Sequence changes in a nanobody against an antibiotic biosynthesis monooxygenase from Variovorax

Target, antibiotic biosynthesis monooxygenase (possibly one domain of it), numbered sequentially: MIAVLGHIEVDPRAAERLRQLGMVLECATRAEPGCRHYAIGFDAQVAGRAWLSELWDDDGALQAHFETPHMKEFRACLAALPGLAVDATRYRVEAGEVLVRRGHRT
Starting nanobody, also numbered sequentially along the chain: QVQLVESGGGLVQAGGSLRLSCAASGFTVSSYRMYWYRQAPGKEREWVAAISVDDGKTEYADSVKGRFTISRDNAKNTVYLQMNSLKPEDTAVYYCYVLMYFEYWGQGTQVTVSA

Modelled complex:
């Protein structure tokens, strides 16, 4: 499995646009083969900071994700945002163990 | 930082051979599809070859099939383009390329094939 953790930062005045772009990307990405988890969250304290949380079956699934039309569109829109910074790291992971699961219906 | 540095270009006579190298840093070449592109004077940049992640399958533009070979050396984090039976029309700047969250291009290496 491949985990990706990182962040996207933009000027605070572009935070709502980043949110809208992130919603579109999440929806399309979650439908991809080999996407186990995909979320773009927003920092509670820093306007314009978004956190990346991703889990992929393998290198091939992540590569296919980079090649999608929705990633191409996302890159183009993201590049136009003021103050853009992106940092993401991939991690090779073998397995996960449930630490907590509480309060869910099933 | 992601960086791609091409080398091995030069002047060669038609029918000759060259080996291009693309040294990568900031990422592992075996984890991504790696590409060679070229741009001749007055033309648009065109795809030449690709090597797939995982299975290492290779693909080539029709104009270079049977003459060019893409490969990688994971220990050196380097991608190669072996160019045989070179023709004057192969004259171009050759670029290494990877697509990740963003596109990354090398600065290119010049290949000149004289008649």
């Amino acid at each position: 499995m491949i985990a990706v953790l990182g962040h996207i930062e933009v000027d605070p005045r572009a935070a709502e646009r980043l949110r809208q772009l992130g919603m579109v990307l999440e929806c399309a990405t979650r439908a991809e083969p080999g996407c186990r988890h995909y979320a773009i969250g927003f920092d509670a304290q820093v306007a314009g900071r978004a956190w990346l949380s991703e889990l992929w079956d393998d290198d091939g699934a992540l590569q296919a994700h980079f090649e999608t039309p929705h990633m191409k569109e996302f890159r183009a829109c993201l590049a136009a945002l003021p103050g853009l910074a992106v940092d993401a790291t991939r991690y090779r992971v073998e397995a996960g163990e449930v630490l907590v699961r509480r309060g869910h219906r099933t | 930082q992601v960086q791609l540095v091409e080398s091995g270009g030069g002047l060669v006579q038609a029918g000759g051979s060259l080996r291009l190298s693309c040294a990568a840093s900031g990422f592992t070449v075996s984890s991504y599809r790696m590409y060679w592109y070229r741009q001749a004077p007055g033309k648009e940049r065109e795809w030449v070859a690709a090597i797939s992640v995982d299975d290492g399958k290779t693909e080539y533009a029709d104009s270079v099939k049977g003459r060019f070979t893409i490969s990688r050396d994971n220990a050196k984090n380097t991608v190669y383009l072996q160019m045989n039976s070179l023709k004057p029309e192969d004259t171009a700047v050759y670029y290494c390329y990877v697509l990740m969250y963003f596109e990354y291009w090398g600065q290119g290496t010049q290949v000149t094939v004289s008649a």

All structures here, and all effects of the sequence changes, come from computation on modelled interfaces and not from experiment.

1. The first variant carries two swaps, Tyr32Phe in CDR1 and Met100Ile in CDR3. Together they are predicted to be strongly damaging, and the starting nanobody remains the working design. There, Tyr32 packs against the target's helical Phe66, while the backbone of Met100 hydrogen-bonds to the target's Arg75. With both swaps in place the model no longer settles on a reliable placement, so no new contacts can be read. Phenylalanine keeps the ring of tyrosine but loses its hydroxyl, and isoleucine is hydrophobic like methionine. The contacts do not show why such modest changes cost so much, or which one matters more.

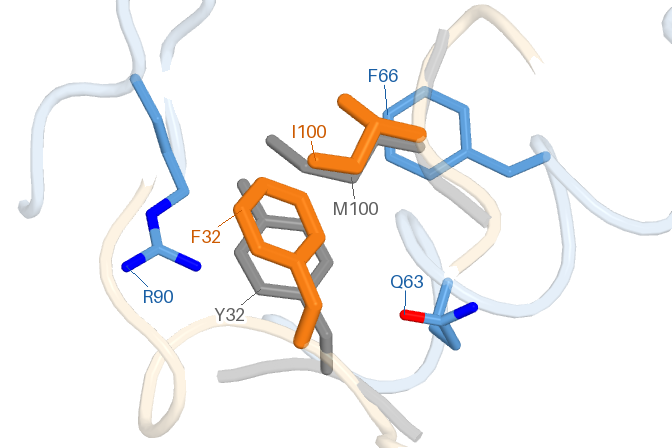
Close-up of Tyr32Phe and Met100Ile, with the old side chains in gray, the new ones in orange and the target's Gln63, Phe66 and Arg90 in blue. Each close-up shows one of several predicted models, with close polar atoms joined by dashes; the text counts only contacts that most of the models share.

2. Tyr101Asn, a single swap in CDR3, ranks far lower than the working design and is not kept. Tyr101 reaches into a largely hydrophobic part of the target, packing on Val4, Phe66, Met71 and Ala88. It also hydrogen-bonds to Glu54, and its backbone does the same with Arg75. The asparagine variant has no dependable modelled pose. A likely reason is that asparagine, small and polar, cannot replace the broad aromatic surface that tyrosine offers to these nonpolar side chains.

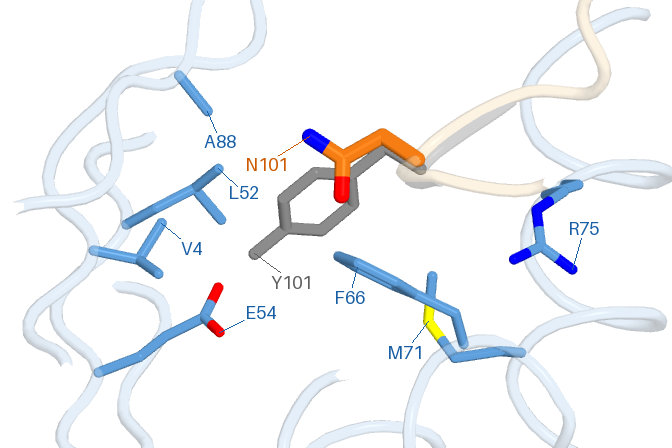
Tyr101Asn laid onto the pose of the earlier design, with the target's Val4, Leu52, Glu54, Phe66, Met71, Arg75 and Ala88.

3. Two neighbouring CDR3 residues change in the next variant, Leu99Ser and Met100Arg. The pair is predicted to be advantageous and becomes the working design. Leu99 had packed on the target's Phe66, Glu67 and Arg75. Ser99 instead hydrogen-bonds through its side chain to Arg75 and to the backbone of Phe66, and through its own backbone to Gln63. Arg100 keeps the backbone hydrogen bond to Arg75 that Met100 made. Nearby, Tyr101 gives up Val4 and Glu54 but gains packing on Phe74. The gain may reflect the polar contacts of Ser99, which suit the mixed surface there, though the two swaps are not separated.

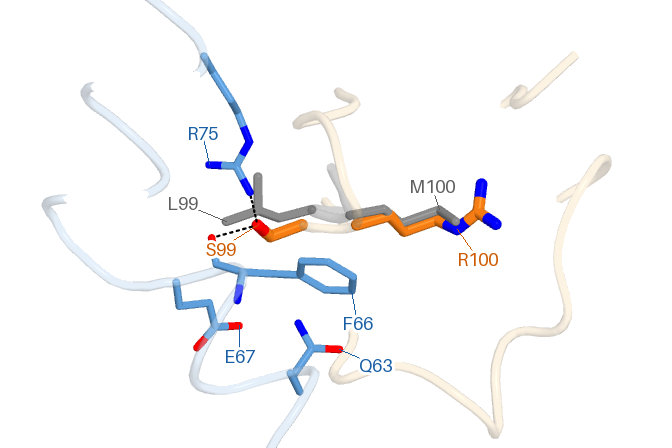
Close-up of Leu99Ser and Met100Arg beside the target's Gln63, Phe66, Glu67 and Arg75.

4. Tyr32His in CDR1 is combined with Glu103Tyr in CDR3. This variant is much less likely to bind, by the model, and the working design stands. Before the change, Tyr32 packs on the target's Phe66 and Glu103 lies against Arg75, where its negative charge suits the positive one. Neither new residue can be placed with confidence. Replacing Glu103 with tyrosine removes a charge that complements Arg75, which may contribute, but the share of each swap is unknown.

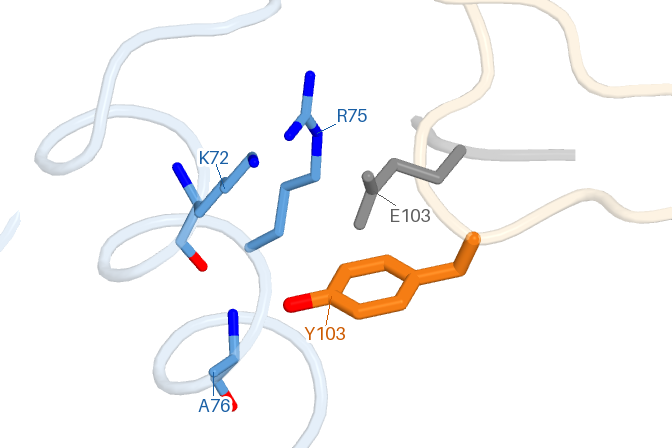
Glu103Tyr laid onto the pose of the earlier design, near the target's Lys72, Arg75 and Ala76.

5. Three swaps come together here: Tyr32Trp, Ser99Ala and Arg100Ile. The combination is predicted to be strongly damaging and is dropped. Trp32 actually packs more widely than Tyr32, touching the target's Gln63 and Arg90 as well as Phe66. Ala99 retains its backbone hydrogen bond to Gln63 and packs on Phe66, but lacks the side-chain hydrogen bonds of Ser99. Ile100 only grazes Phe66, and the backbone hydrogen bond from position 100 to Arg75 is gone. Those lost hydrogen bonds plausibly outweigh the larger aromatic surface at position 32.

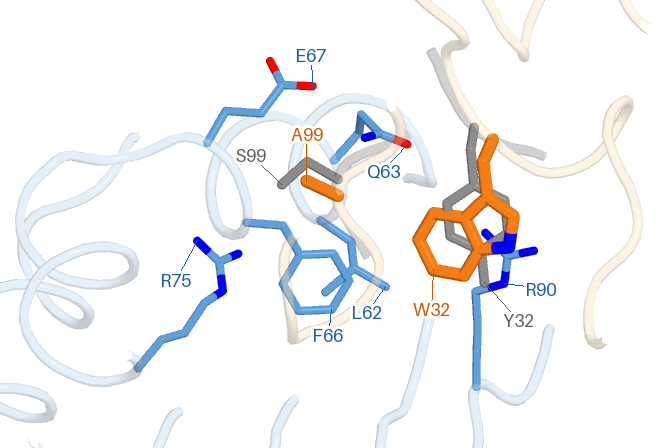
Close-up of Tyr32Trp and Ser99Ala with the target's Leu62, Gln63, Phe66, Glu67, Arg75 and Arg90.

6. With Tyr35Arg in CDR1 and Ser99Lys in CDR3, the variant is predicted to be tolerated: it ranks level with the working design, which is retained. Tyr35 hydrogen-bonds to the target's Glu67 and packs on it, whereas Arg35 forms a salt bridge with the same residue. Lys99 also pairs with Glu67, keeps the backbone hydrogen bond to Gln63 and packs on Phe66, Glu67 and Arg75. In exchange, the side-chain hydrogen bonds of Ser99 disappear, and Phe102 and Glu103 lose their packing on Arg75. The new charge pairs probably do little more than offset these losses.

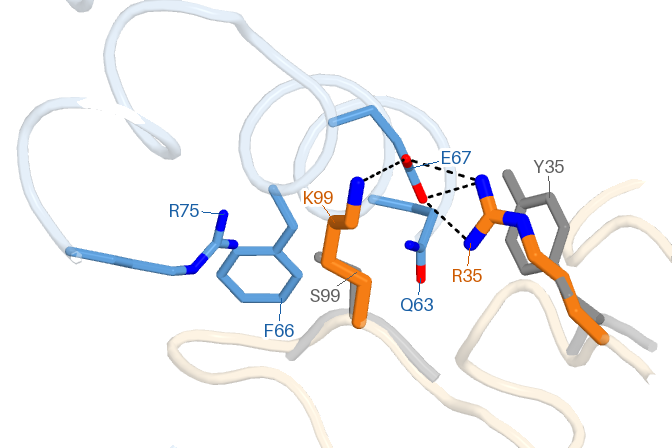
Close-up of Tyr35Arg and Ser99Lys around the target's Gln63, Phe66, Glu67 and Arg75.

7. The swaps Tyr32Arg, Tyr35Lys and Ser99Ile form the next variant, which ranks lower than the working design and is set aside. Arg32 gains a salt bridge to the target's Asp59, a hydrogen bond to Gln63 and packing on Leu62 and Phe66, yet it also sits near the like charge of Arg90. Lys35 makes no lasting contact with the target, so the tyrosine's link to Glu67 is lost. Ile99 keeps the backbone hydrogen bond to Gln63 and packs on Glu67 and Arg75, without serine's side-chain hydrogen bonds. The idle Lys35 and the missing polar contacts offer a reasonable, if unproven, explanation.

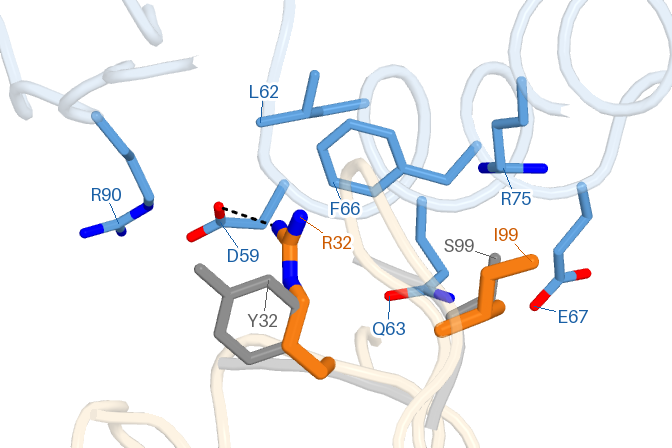
Close-up of Tyr32Arg and Ser99Ile with the target's Asp59, Leu62, Gln63, Phe66, Glu67, Arg75 and Arg90.

8. Val53Leu and Asp54Asn in CDR2 are joined by Tyr101Lys in CDR3. By the model this variant is far less likely to bind, and the working design does not change. Val53 packs on the target's Asp59 and Gln63, and Asp54 lies close to the like charge of Asp59. Tyr101 is surrounded by Leu52, Phe66, Met71, Phe74 and Val86. No trustworthy pose emerges after the swaps. A charged lysine is poorly matched to those nonpolar neighbours, which may account for much of the damage, though the CDR2 swaps cannot be judged separately.

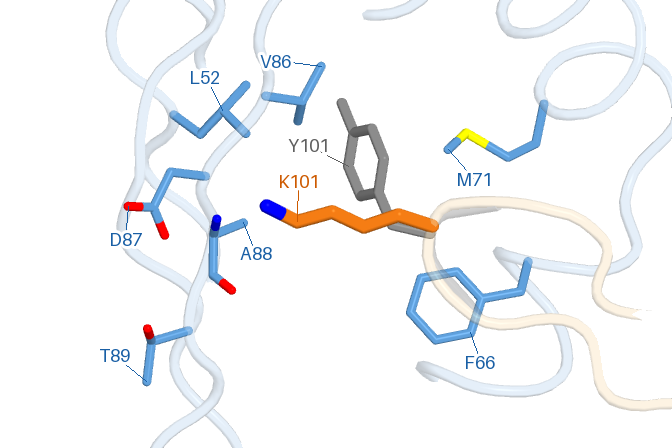
Tyr101Lys laid onto the pose of the earlier design, near the target's Leu52, Phe66, Met71, Val86, Asp87, Ala88 and Thr89.

9. Ser31Gln, in CDR1, is tolerated according to the prediction, with essentially no change in rank, and the working design keeps its serine. The backbone of residue 31 hydrogen-bonds to the target's Arg90 both before and after. Neighbouring Tyr32 picks up a hydrogen bond to Arg90 and packs on it, but this brings no clear benefit. Because the main contact at position 31 comes from the backbone, a change of polar side chain would be expected to matter little.

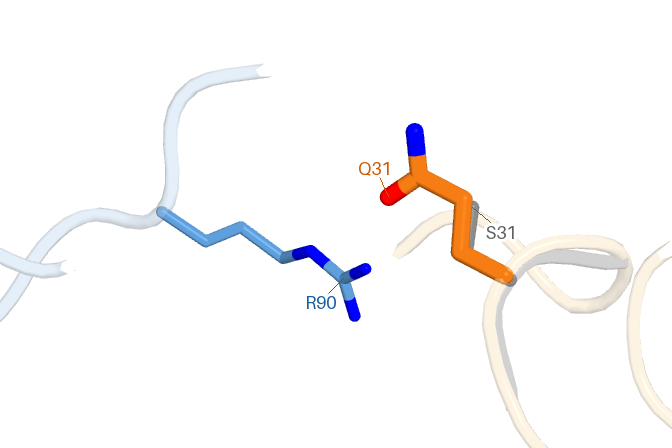
Close-up of Ser31Gln beside the target's Arg90.

10. A single CDR1 swap, Arg33Asn, is predicted to be advantageous, and the variant becomes the working design. Arg33 packs on the target's Gln63 and hydrogen-bonds to it through its backbone. Asn33 preserves both contacts and adds a hydrogen bond to Glu67. The smaller, neutral side chain seems to suit this polar spot, where it can engage Glu67 without carrying a charge of its own.

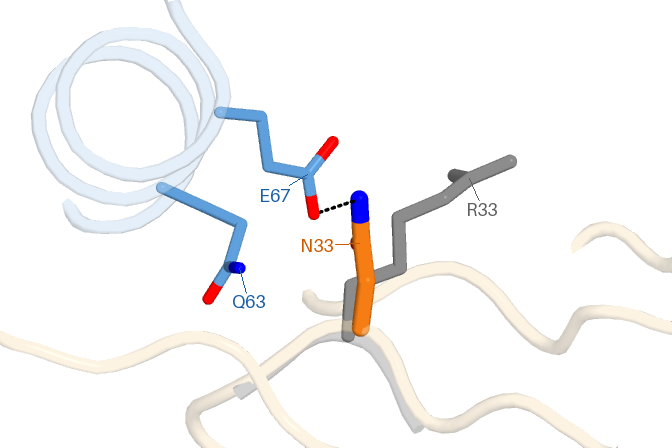
Close-up of Arg33Asn with the target's Gln63 and Glu67.

11. Val53Asn, alone in CDR2, is predicted to be damaging and is not carried forward. Val53 packs on the target's Asp59, while Asn53 hydrogen-bonds to that residue's backbone. At the same time, Asp54 moves out of the reach of the like charges of Asp58 and Asp59, which might have been expected to help. The loss of valine's nonpolar packing is one possible reason for the lower rank, but the contacts alone do not settle it.

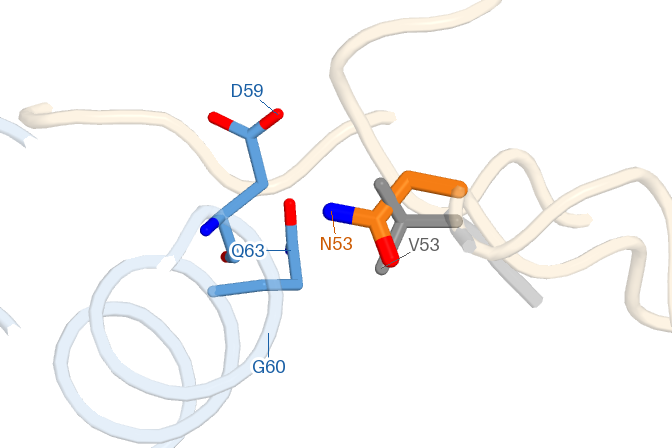
Close-up of Val53Asn near the target's Asp59, Gly60 and Gln63.

12. Asn33Glu and Tyr35Asn in CDR1 are tried with Arg100Gln in CDR3, and the variant ranks far below the working design, which stays in place. Asn33 and Tyr35 both hydrogen-bond to the target's Glu67, and the backbone of Arg100 hydrogen-bonds to Arg75. After the swaps the model gives no firm pose. Glutamate at position 33 would bring a negative charge towards Glu67, a likely source of repulsion, although the other two swaps may be equally to blame.

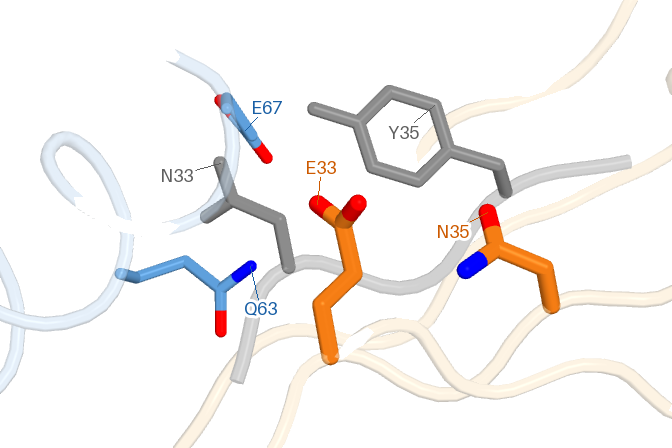
Close-up of Asn33Glu and Tyr35Asn beside the target's Gln63 and Glu67.

13. Tyr101Asn returns, now in the background that contains Ser99, Arg100 and Asn33. It is once more predicted to be strongly damaging, and Tyr101 is kept. In this background the tyrosine packs on the target's Leu52, Phe66, Met71 and Val86, and its backbone hydrogen-bonds to Arg75. The variant again lacks a reliable pose. That the same swap fails in two backgrounds supports the inference that this nonpolar pocket needs more hydrophobic surface than asparagine has.

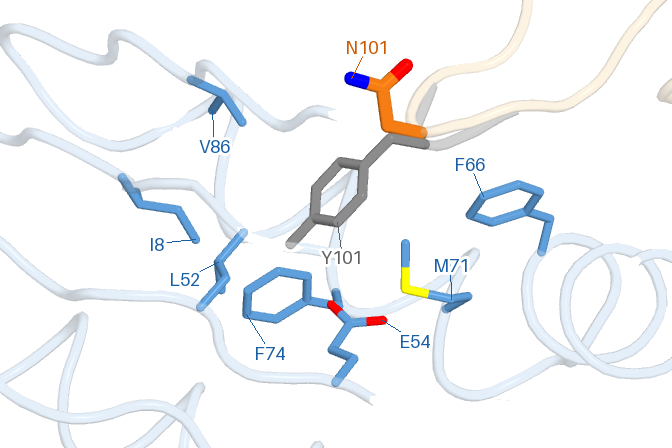
Tyr101Asn laid onto the pose of the earlier design, with the target's Ile8, Leu52, Glu54, Phe66, Met71, Phe74 and Val86.

14. Tyr32Asp, again in CDR1, makes the variant less likely to bind, by the model, so the working design is unchanged. Tyr32 packs on the target's Gln63 and Phe66. Asp32 gives this up for a salt bridge with Arg90. Elsewhere, Asn33 loses its hydrogen bond to Glu67, and Arg100 comes close to the like charge of Arg90. One favourable charge pair apparently does not repay the lost aromatic packing and the disturbance around it.

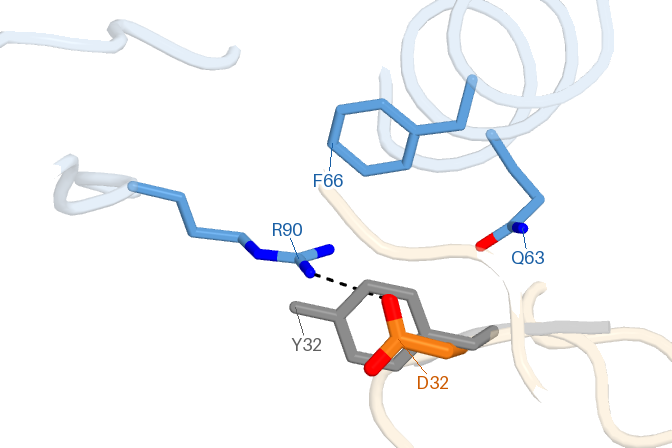
Close-up of Tyr32Asp with the target's Gln63, Phe66 and Arg90.

15. Adjacent CDR1 positions change in Tyr32Asn and Asn33Asp, a pair predicted to be strongly damaging and therefore discarded. Asn32 replaces packing on the target's Gln63 and Phe66 with a hydrogen bond to Gln63. Asp33 keeps the backbone hydrogen bond to Gln63 and the packing there, but exchanges its hydrogen bond to Glu67 for the nearness of two like charges. Repulsion at Glu67 and the missing aromatic ring both fit the result, and the variant does not separate them.

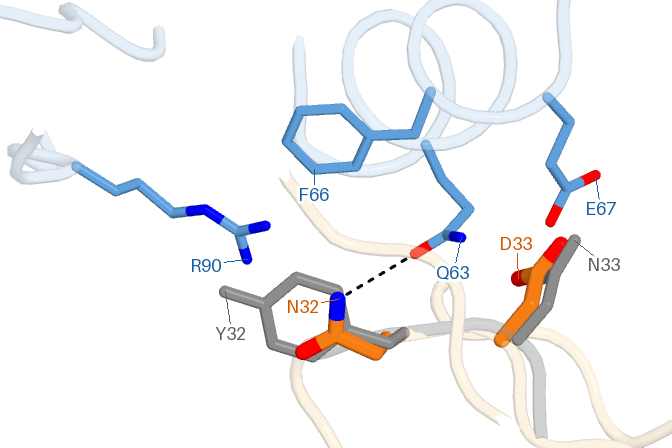
Close-up of Tyr32Asn and Asn33Asp around the target's Gln63, Phe66, Glu67 and Arg90.

16. Three consecutive CDR3 residues are altered by Ser99Leu, Arg100Leu and Tyr101Phe. The variant ranks far lower, and the working design holds. Leu99 packs on the target's Phe66, Glu67 and Arg75 but lacks serine's side-chain hydrogen bonds. Leu100 keeps the backbone hydrogen bond to Arg75. Phe101 still packs on Met71 and Val86 and adds Phe74 and Leu78, though it loses Leu52 and Phe66. Fewer polar contacts may explain part of the drop. Its size is not obvious from the contacts, since much of the packing survives.

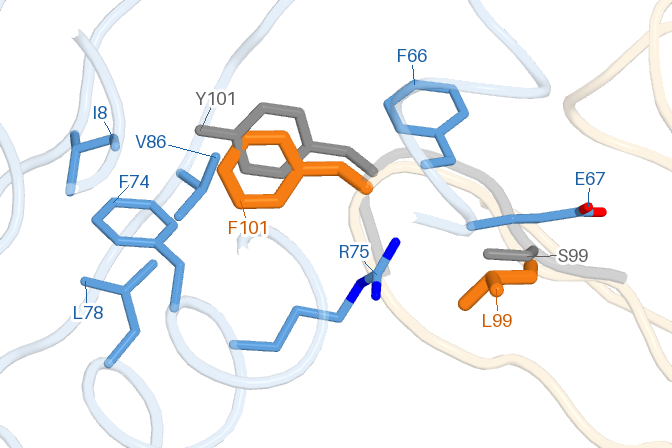
Close-up of Ser99Leu and Tyr101Phe with the target's Ile8, Phe66, Glu67, Phe74, Arg75, Leu78 and Val86.

17. Asn33His in CDR1 is accompanied by Ser99Ile and Arg100Trp in CDR3. This combination, too, is predicted to be strongly damaging and goes no further. His33 keeps both contacts with the target's Gln63 but not the hydrogen bond to Glu67. Ile99 packs on Glu67 and Arg75 without serine's side-chain hydrogen bonds, while Trp100 adds packing on Phe66 and retains the backbone hydrogen bond to Arg75. Extra hydrophobic surface evidently does not make up for the polar contacts lost, if those are indeed the cause.

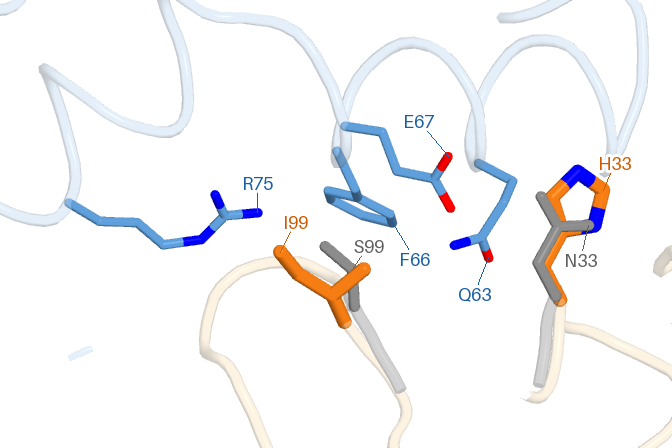
Close-up of Asn33His and Ser99Ile beside the target's Gln63, Phe66, Glu67 and Arg75.

18. Ser99Pro, Arg100Met and Glu103Asp all lie in CDR3. Carrying the three, the variant is much less likely to bind, by the model, and the working design remains. Pro99 packs on the target's Glu67 and keeps the backbone hydrogen bond to Gln63, but the side-chain hydrogen bonds of serine vanish. Met100 still hydrogen-bonds to Arg75 through its backbone. Asp103, one carbon shorter than glutamate, hardly reaches Arg75. That weaker contact may matter, but which swap does the harm is unresolved.

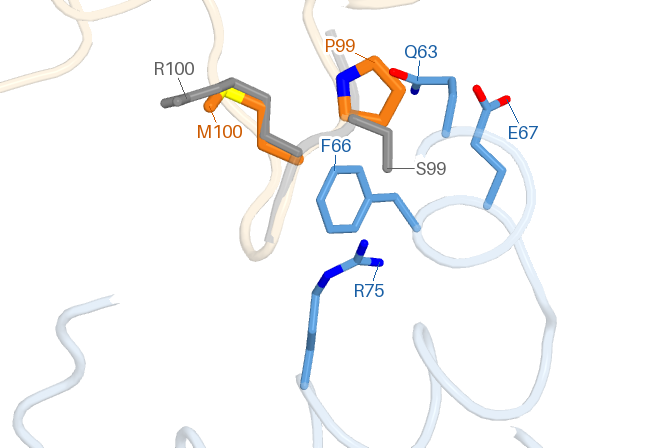
Close-up of Ser99Pro and Arg100Met with the target's Gln63, Phe66, Glu67 and Arg75.

19. The next variant unites Ser31Val in CDR1 with Ser99Pro and Tyr101Trp in CDR3. It is predicted to be advantageous and replaces the working design. Val31 packs on the target's Asp59 and Arg90, which Ser31 hardly met. Pro99 keeps the backbone hydrogen bond to Gln63 and packs on Glu67, again without serine's side-chain hydrogen bonds. Trp101 packs on Ile8, Leu52, Phe66, Met71, Phe74, Leu78 and Val86, a wider set than Tyr101 touched, and its backbone still hydrogen-bonds to Arg75. The larger aromatic surface of tryptophan is a plausible source of the gain, but the three swaps are not tested apart.

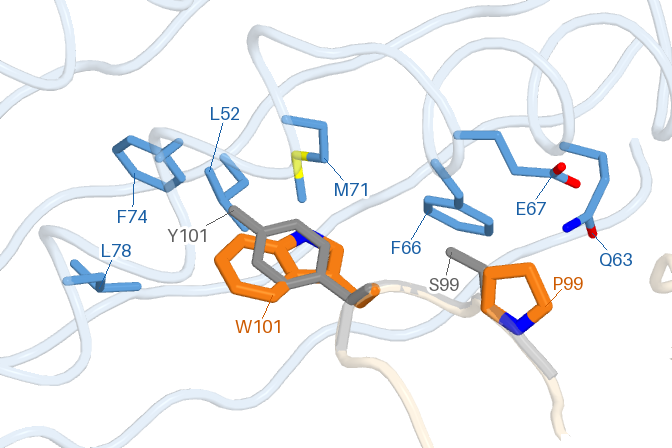
Close-up of Ser99Pro and Tyr101Trp with the target's Leu52, Gln63, Phe66, Glu67, Met71, Phe74 and Leu78.

This last variant is the best design overall and ranks far higher than the starting nanobody. It differs from it by Ser31Val, Arg33Asn, Leu99Pro, Met100Arg and Tyr101Trp.

Final nanobody: QVQLVESGGGLVQAGGSLRLSCAASGFTVSVYNMYWYRQAPGKEREWVAAISVDDGKTEYADSVKGRFTISRDNAKNTVYLQMNSLKPEDTAVYYCYVPRWFEYWGQGTQVTVSA

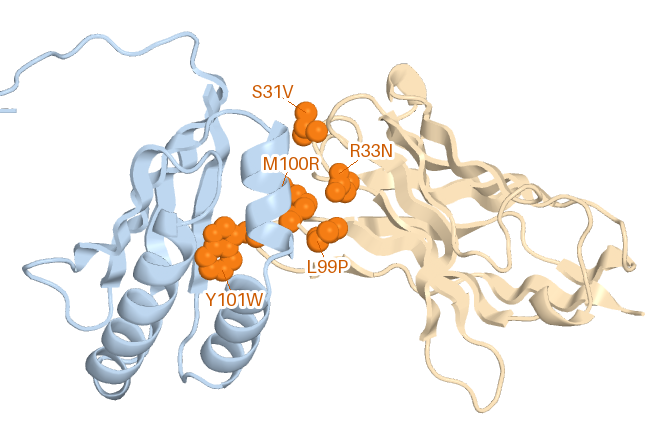
The whole final complex, with the target in pale blue, the nanobody in pale orange and the side chains that differ from the start shown as orange spheres.

What this target wants from a binder, as far as the predictions go, is a large aromatic residue at position 101, set among the target's Leu52, Phe66, Met71 and Val86. Asparagine there is damaging on its own in two backgrounds, and lysine fails in company. Tryptophan appears in the best design, though never alone, and phenylalanine has been seen only in a failing combination.

In CDR1, the predictions favor tyrosine at position 32, packed on Phe66. Aspartate is worse by itself, and the other replacements fail alongside further swaps. At position 33 a small, neutral, polar asparagine is favored, since it reaches Glu67. Acidic residues there are best avoided, with the caution that they were tested only in combinations. Tyrosine at position 35 also serves Glu67. Arginine is tolerated in its place when paired with Lys99, whereas lysine and asparagine occur only in losing variants. Position 31 is more permissive, accepting glutamine and, in the best design, valine.

In CDR2, valine at position 53 is preferred to asparagine. In CDR3, position 99 is best read through its backbone hydrogen bond to Gln63, which serine, lysine and proline all keep in variants that hold or gain rank. That bond is not sufficient, because alanine, isoleucine and leucine keep it in variants that lose. Arginine is favored at position 100, although its visible contact is only a backbone hydrogen bond to Arg75 and every replacement came with other swaps. Glutamate at position 103 suits the positive charge of Arg75, and the predictions give no support for shortening it or making it aromatic, though neither change was tried alone.